Side-chain swaps in a minibinder against a bacterial Fic protein

The target was a bacterial Fic family protein, possibly a single domain of it. Its site was a mostly helical surface, mixing leucines with polar and charged side chains and bordered by loops.

Target sequence: MEKLISRYNVLLEQYNDIIINAFDDKDFFEYTENLFTAHSCGIEGNSFSVNDTRELNEKGLNAILHNKSLLEAFEILDHFKAYEFAFSNIHQPLTENFIKELHSVLTSSTLKFTKNSEPGEYTTTDMAAGDTLFGDHKQNIELIPKLLEQTQLTMDRGELHPMLISAKFHYHFIYLHPFRDGNGRLGRLLSNYILAQKKHPLVIIRSEEKEKYIEALKASKRHRDTSPMETFFFETAIERMTHEIAQKKNLTQNFFLKLKPSQQAEGNKTGEKEDNEREIRNRGRRR

Starting binder: SDRPLSPPERDYQRVLARLRRALARASRRSRRTGRPAILERDDFLELLDAFLAAREADVRAGGGRSDAYFDRFNAIYNGFRSA

Modelled complex:
């Protein structure tokens, strides 16, 4: 764990310099919002791609929704509203009223129709999924506020790494499972709210990584140890930051090499350019 | 009846004992430092996991005990907070 935290901290410093400080804040916010929304809804079975999600965000229901249900579109639009609500209130403490309001926004267009349940209210029935036994709905009335309070106290003390705080919170929130639906999306959004309050980049779990994410949760539960979830959070963040840094450096490197006439004037640009592009494509992770 | 505690009941009792020990540690830290006595997050999260594990074993053994043991857990925790 200590080596993984050290790798993350070193990489985060580079990421802040190369990515965060280099983008316009609005462009980075919109990129991140679209990426997170598409993947978080995708984990729950929504068919919208990142591009479909961006188009829906830009055009609203005027976007062309080929082979998409209106219900899926409302899930995406509600997720944008919840994301923007959370980040507009980024300095608010993590309270029971806050998570209920966030749940209400997140599920406002869908929950009554799909589950006959009120947005923002805890479930009144016990929840289960396959062999997974979630928290007792009556006990959750007491346990959820305690989890939130203890998480906020830890954030306020500043003694634990924000990624550890976020991963531990996520695991416990998911397995308490206090709402009728939307617990996955809400849990991921709250985990990123914790990170954003601490000025850490979001953990964006790609929908293609769903099986690894679910296994990290299951392994944490089997071992009664959040280390698998913590490891998954760090590895996911490291992978995203590494990829985005490499993409930025590749584009910058290619453009500057192309604009340096002295190197191109030497008459060895055709073969060497082709070989350099192959070597650049092979260094580090590429998407 | 003189029936011994079942395995789930023993697990719940261990959780309650762990809770009392964690609160005693918090009280000692408070007296030493002058800061308010609070349960550390890691102690709370470990106790939460332990309770949920005991509940899972209880449910597999037929269930029905978790509400009574949660009421005890909650009473001990809330009593500490009120003091």
């Amino acid at each position: 764990m200590e080596k993984l935290i050290s790798r993350y901290n070193v990489l985060l410093e580079q990421y802040n310099d190369i990515i965060i400080n280099a983008f316009d804040d609005k462009d980075f916010f919109e990129y991140t919002e679209n990426l997170f929304t598409a993947h978080s809804c995708g984990i729950e079975g929504n068919s919208f791609s990142v591009n479909d999600t961006r188009e829906l965000n830009e055009k609203g229901l005027n976007a062309i929704l080929h082979n998409k249900s209106l219900l899926e579109a409302f899930e995406i639009l509600d997720h944008f509203k919840a994301y923007e609500f959370a980040f507009s209130n980024i300095h608010q403490p993590l309270t029971e009223n806050f998570i209920k309001e966030l749940h209400s926004v997140l599920t406002s267009s869908t929950l009554k129709f799909t589950k006959n349940s009120e947005p923002g209210e805890y479930t009144t029935t016990d929840m289960a999924a396959g062999d997974t036994l979630f928290g007792d709905h009556k006990q959750n009335i007491e346990l959820i506020p305690k989890l939130l309070e203890q998480t906020q106290l830890t954030m306020d003390r500043g003694e634990l790494h924000p990624m550890l705080i976020s991963a531990k919170f996520h695991y416990h929130f998911i397995y308490l499972h206090p709402f009728r639906d939307g617990n996955g999306r809400l849990g991921r959004l709250l985990s990123n709210y914790i990170l954003a309050q601490k000025k850490h980049p979001l953990v964006i779990i790609r929908s293609e990584e769903k099986e690894k994410y679910i296994e990290a949760l299951k392994a944490s539960k089997r071992h009664r140890d959040t280390s698998p979830m913590e490891t998954f959070f760090f590895e996911t963040a490291i992978e995203r930051m590494t990829h985005e840094i490499a993409q930025k450096k590749n584009l910058t490197q290619n453009f500057f090499l192309k604009l340096k006439p002295s190197q191109q004037a030497e008459g060895n640009k055709t073969g060497e350019k082709e070989d350099n592009e192959r070597e650049i494509r092979n260094r580090g992770r590429r998407r | 009846s003189d029936r011994p505690l079942s395995p789930p009941e023993r697990d719940y009792q261990r959780v309650l004992a762990r809770l009392r020990r964690a609160l005693a540690r918090a009280s000692r830290r408070s007296r030493r430092t002058g800061r308010p006595a609070i349960l550390e997050r890691d102690d709370f999260l470990e106790l939460l996991d332990a309770f949920l594990a005991a509940r899972e074993a209880d449910v597999r053994a037929g269930g029905g005990r978790s509400d009574a043991y949660f009421d005890r857990f909650n009473a001990i925790y809330n009593g500490f907070r009120s003091a």

The binder had 83 residues, so every residue numbered above 100 here belongs to the target. All structures and outcomes came from computation, and none was measured in an experiment. Each step was compared with the reference, the best design up to that point.

1. N74L replaced an asparagine in binder helix 3 that lay against E142 and hydrogen-bonded to K146. The variant came out far behind in the prediction and was dropped. It could not be placed reliably on the target. Leucine cannot make that hydrogen bond, which may explain the loss.

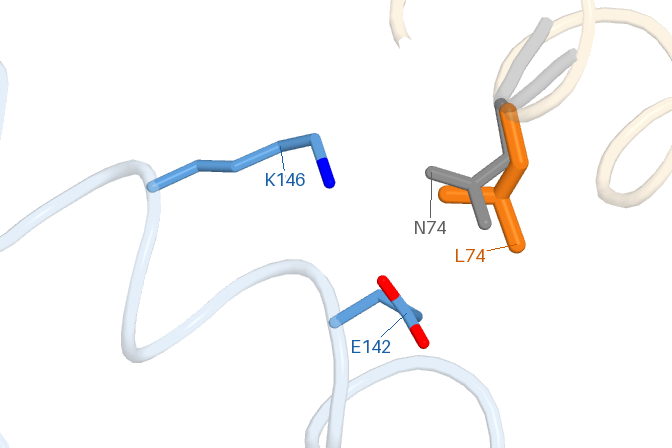
N74L overlaid on the reference pose near E142 and K146, with the old side chain gray, the new one orange and target residues blue. In every panel, a dashed line is a polar contact in that particular model; a bond that most other predictions lack is treated as absent in the text.

2. E56D/D67W changed two acids. E56, in helix 2, formed salt bridges with K221 and R224, while D67, in helix 3, paired with K138, hydrogen-bonded to Q139 and sat near D136. Predicted binding was greatly reduced, and the reference stood. No dependable arrangement emerged. The shorter acid may have fallen short of its partners, or tryptophan may have fitted poorly among polar neighbors.

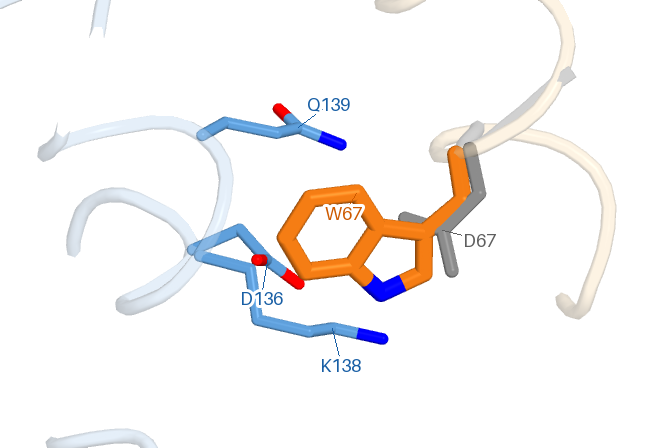
D67W overlaid on the reference pose beside D136, K138 and Q139.

3. R55W/N74Q altered a helix 2 arginine that touched L133 and D136 and hydrogen-bonded to the F134 backbone, along with the asparagine bonded to K146. The pair scored far below the reference and was discarded. Its placement was uncertain. Either swap could have disrupted a hydrogen bond, since even the polar glutamine has a different reach.

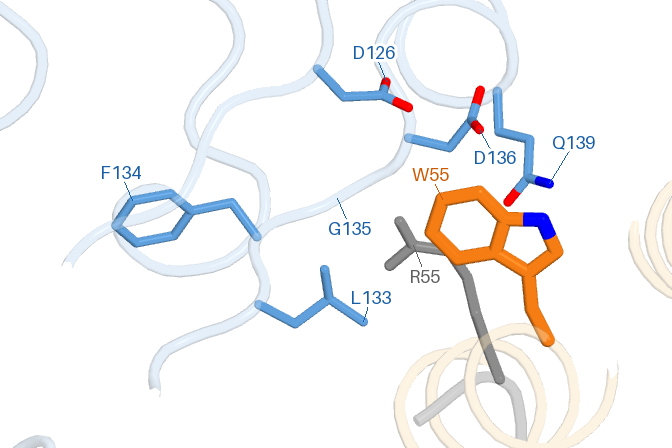
R55W overlaid on the reference pose near L133, F134 and D136.

4. Q13H/E46L changed positions in helices 1 and 2, neither in steady contact with the target. This design came out ahead in the prediction and became the reference. The new residues made no lasting contact either, so the interface did not explain the gain.

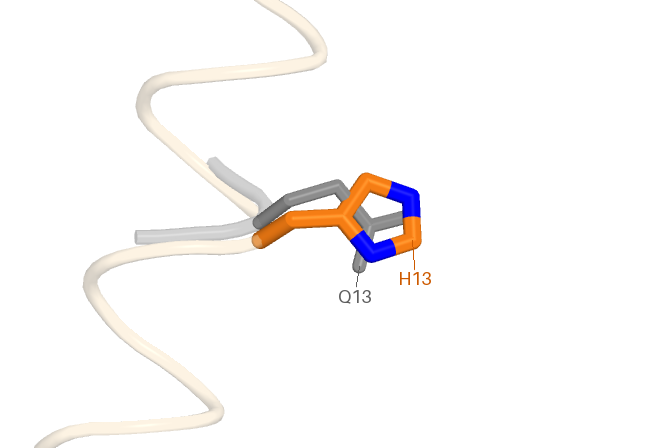
Q13H, with no target residue near enough to draw.

5. F44D/D49S fell in helix 2, where F44 rested on K146, L147 and Q150, and D49 formed a salt bridge with R224. Predicted binding fell sharply, and neither swap was kept. The binder's position was unresolved. Putting a charge where a ring had covered L147 was probably costly, though losing the acid at 49 may also have mattered.

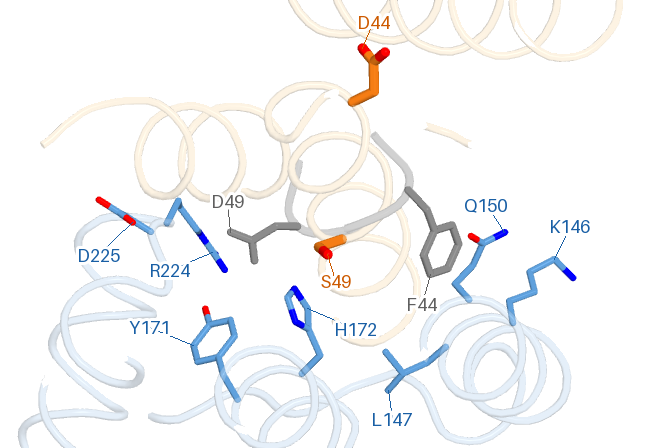
F44D/D49S overlaid on the reference pose, with K146, L147, Q150, H172 and R224.

6. D67N/F70L altered the acid paired with K138 and a helix 3 ring lying across Q139, E142 and L143. The variant scored far below the reference, which stayed in place. Its contacts could not be assigned with confidence. A smaller nonpolar surface, a lost charge pair, or both could have been responsible.

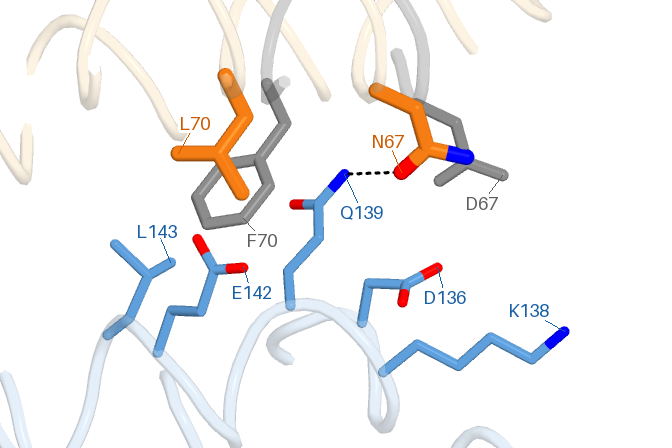
D67N/F70L with D136, K138, Q139, E142 and L143.

7. L39F/V59I enlarged a loop leucine that grazed Q150 and a helix 2 valine that rested on L133. Predicted binding improved, and both swaps were carried forward. F39 brushed Q150 and R157, while I59 stayed on L133. Elsewhere, D11 paired with R224, D49 hydrogen-bonded to H172 and F73 met L143, although R41, L48 and R55 each lost some packing. The benefit may have come from this resettling and could not be assigned to either swap.

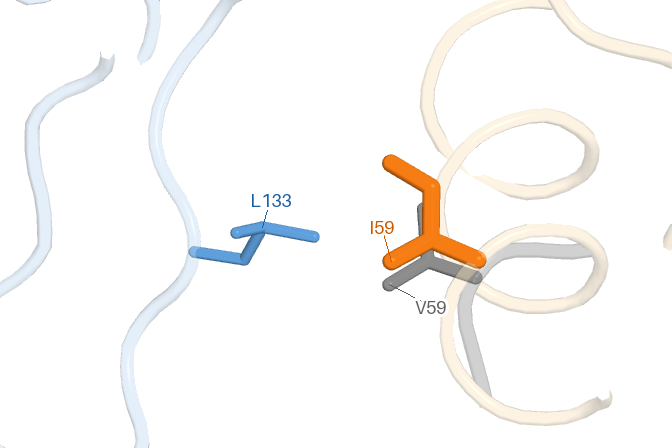
V59I beside L133.

8. F73L trimmed the helix 3 phenylalanine that now lay on L143. It came out far behind in the prediction and was rejected. L73 had no stable contact with the target. New contacts appeared from V15 and R18 to R224 and from R29 to E159, but D11 lost R224, R41 lost T154 and F44 lost K146. The ring's reach apparently helped seat the binder in a way that leucine, though also hydrophobic, could not.

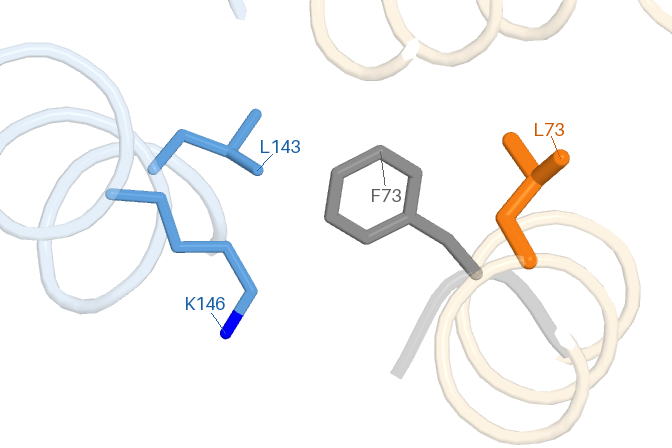
F73L with L143 and K146.

9. D11Q/S66L replaced the helix 1 acid paired with R224 and a helix 3 serine hydrogen-bonded to Q139. Predicted binding was essentially unchanged, so the reference remained. Q11 lost steady contact and L66 only skimmed Q139. New salt bridges, D42 to K168 and E56 to R224, may have compensated.

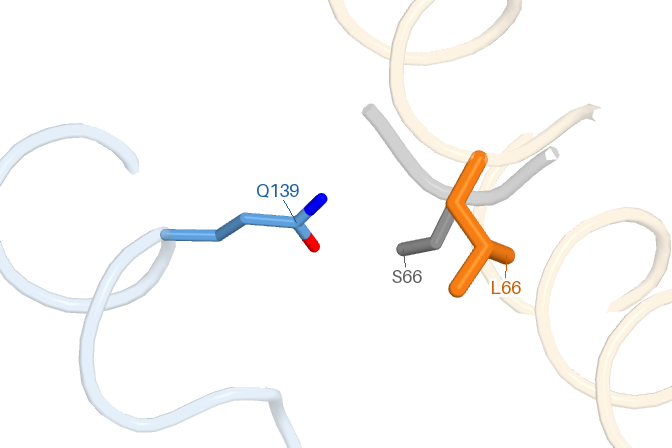
S66L beside Q139.

10. R41F replaced a helix 2 arginine that lay against T154, L160 and the similarly charged K168. The design scored above the reference and took its place. F41 kept those neighbors and added Q150 and T151. Meanwhile, F39 settled onto Q150, D42 paired with K168 and Y77 hydrogen-bonded to Q150. A neutral ring probably filled this patch better while relieving repulsion from K168.

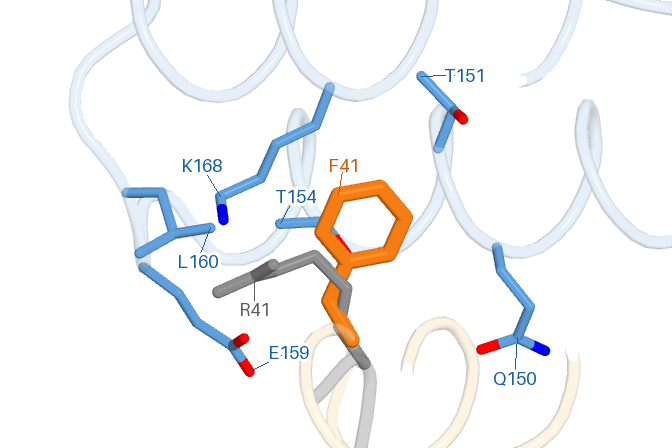
R41F among Q150, T151, T154, L160 and K168.

11. E40P/F41Y changed a loop glutamate near the acidic E159 and added a hydroxyl to the ring lying between Q150 and K168. The pair scored about level with the reference and was not adopted. P40 grazed R157. Y41 kept most of the packing and hydrogen-bonded to T151, while D49 traded H172 for R224. The patch seemed to accept either aromatic ring.

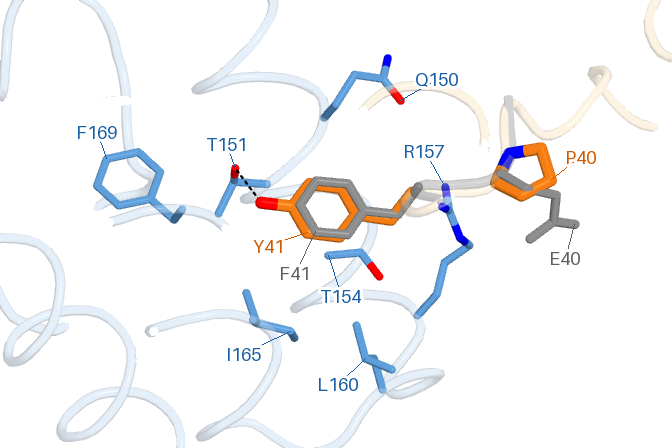
E40P/F41Y with Q150, T151, T154, R157 and I165.

12. D11N/Y77V removed the acid paired with R224 and a helix 3 tyrosine that touched K146 and Q150 and hydrogen-bonded to E149 and Q150. The prediction hardly moved, and the reference held. N11 made no steady contact, V77 kept only K146, and E56 gained a salt bridge to R224. The lost polar contacts appeared dispensable or replaceable.

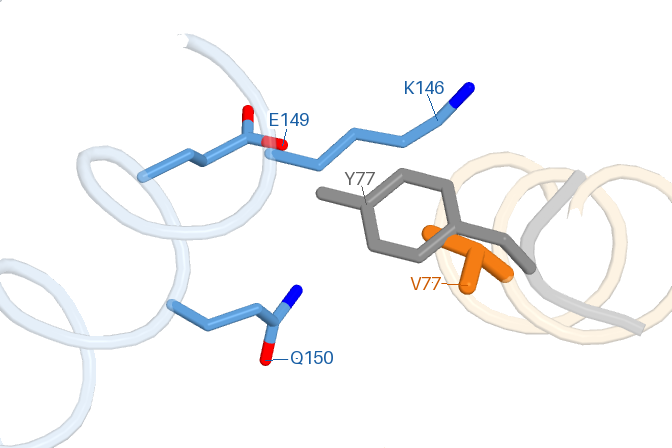
Y77V with K146, E149 and Q150.

13. Y77H changed only that tyrosine, with its contacts to K146, E149 and Q150. Predicted binding was about the same, and tyrosine stayed. Histidine touched just K146, suggesting that the tyrosine's hydrogen bonds added little, perhaps because water can satisfy such groups equally well.

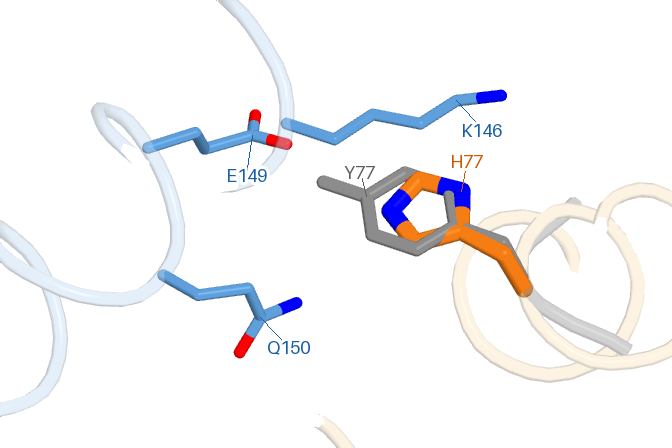
Y77H with K146, E149 and Q150.

14. R55Q/I59F replaced the arginine that contacted D136 and the F134 backbone, and an isoleucine by now only brushing L133. The variant came out even in the prediction and was set aside. Q55 hydrogen-bonded to Q139, and F59 lay against L133. These contacts may have offset the loss of the arginine's.

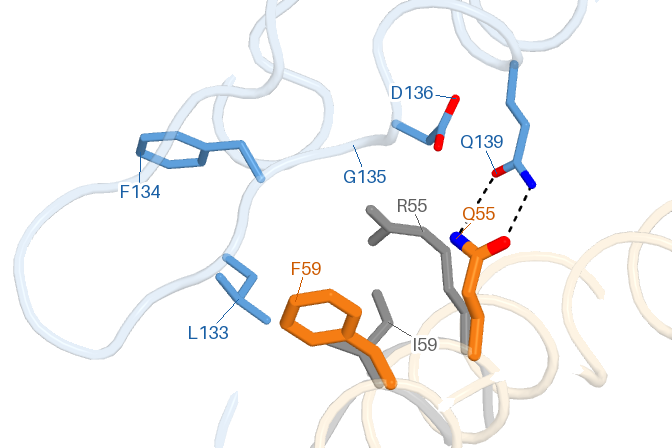
R55Q/I59F with L133, F134, D136 and Q139.

15. F41N/R55M exchanged the ring spanning Q150, T151, T154, L160 and K168, together with the arginine bonded to the F134 backbone. It scored far below the reference and was not kept. No trustworthy placement was found. A small polar residue probably left the patch around position 41 unfilled, but methionine's inability to replace the hydrogen bond at 55 may have contributed.

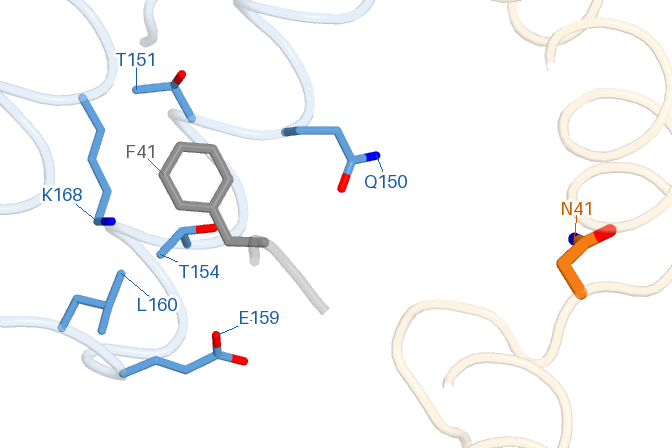
F41N overlaid on the reference pose among Q150, T151, T154, L160 and K168.

The best design was the one from step 10, carrying Q13H/L39F/R41F/E46L/V59I. It came out far ahead of the start in the prediction, with a confidently modelled interface.

Final binder: SDRPLSPPERDYHRVLARLRRALARASRRSRRTGRPAIFEFDDFLLLLDAFLAAREADIRAGGGRSDAYFDRFNAIYNGFRSA

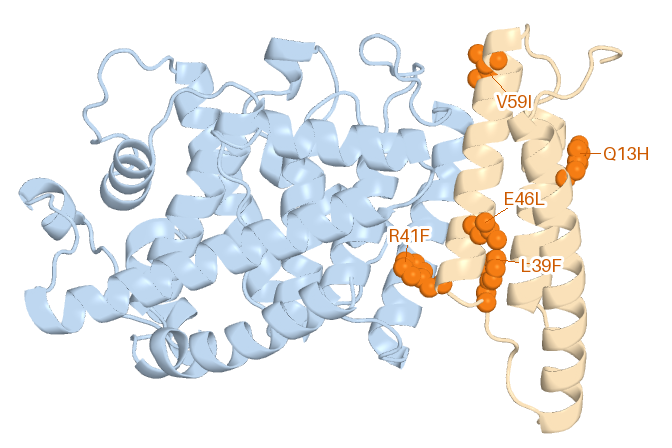
The final complex, with the target pale blue, the binder pale orange and side chains that differ from the start as orange spheres.

The predictions favored a nonpolar face on binder helices 2 and 3. It had an aromatic ring at 41 against T151 and T154, F44 on L147, and F70 and F73 on L143. Single swaps supported the rings at 41 and 73, whereas F44 and F70 were changed only in pairs. L45, L48 and L52 covered H172 and L176 but were never varied.

Around that face, the predictions favored keeping N74 for K146 and, less certainly, the acids at 49, 56 and 67 and a hydrogen-bonding arginine or glutamine at 55. Positions 11, 40, 59, 66 and 77 tolerated the swaps tried. The changes to avoid were shrinking the central rings or replacing them with small polar residues, making position 74 hydrophobic, and placing a positive charge beside the target's K168.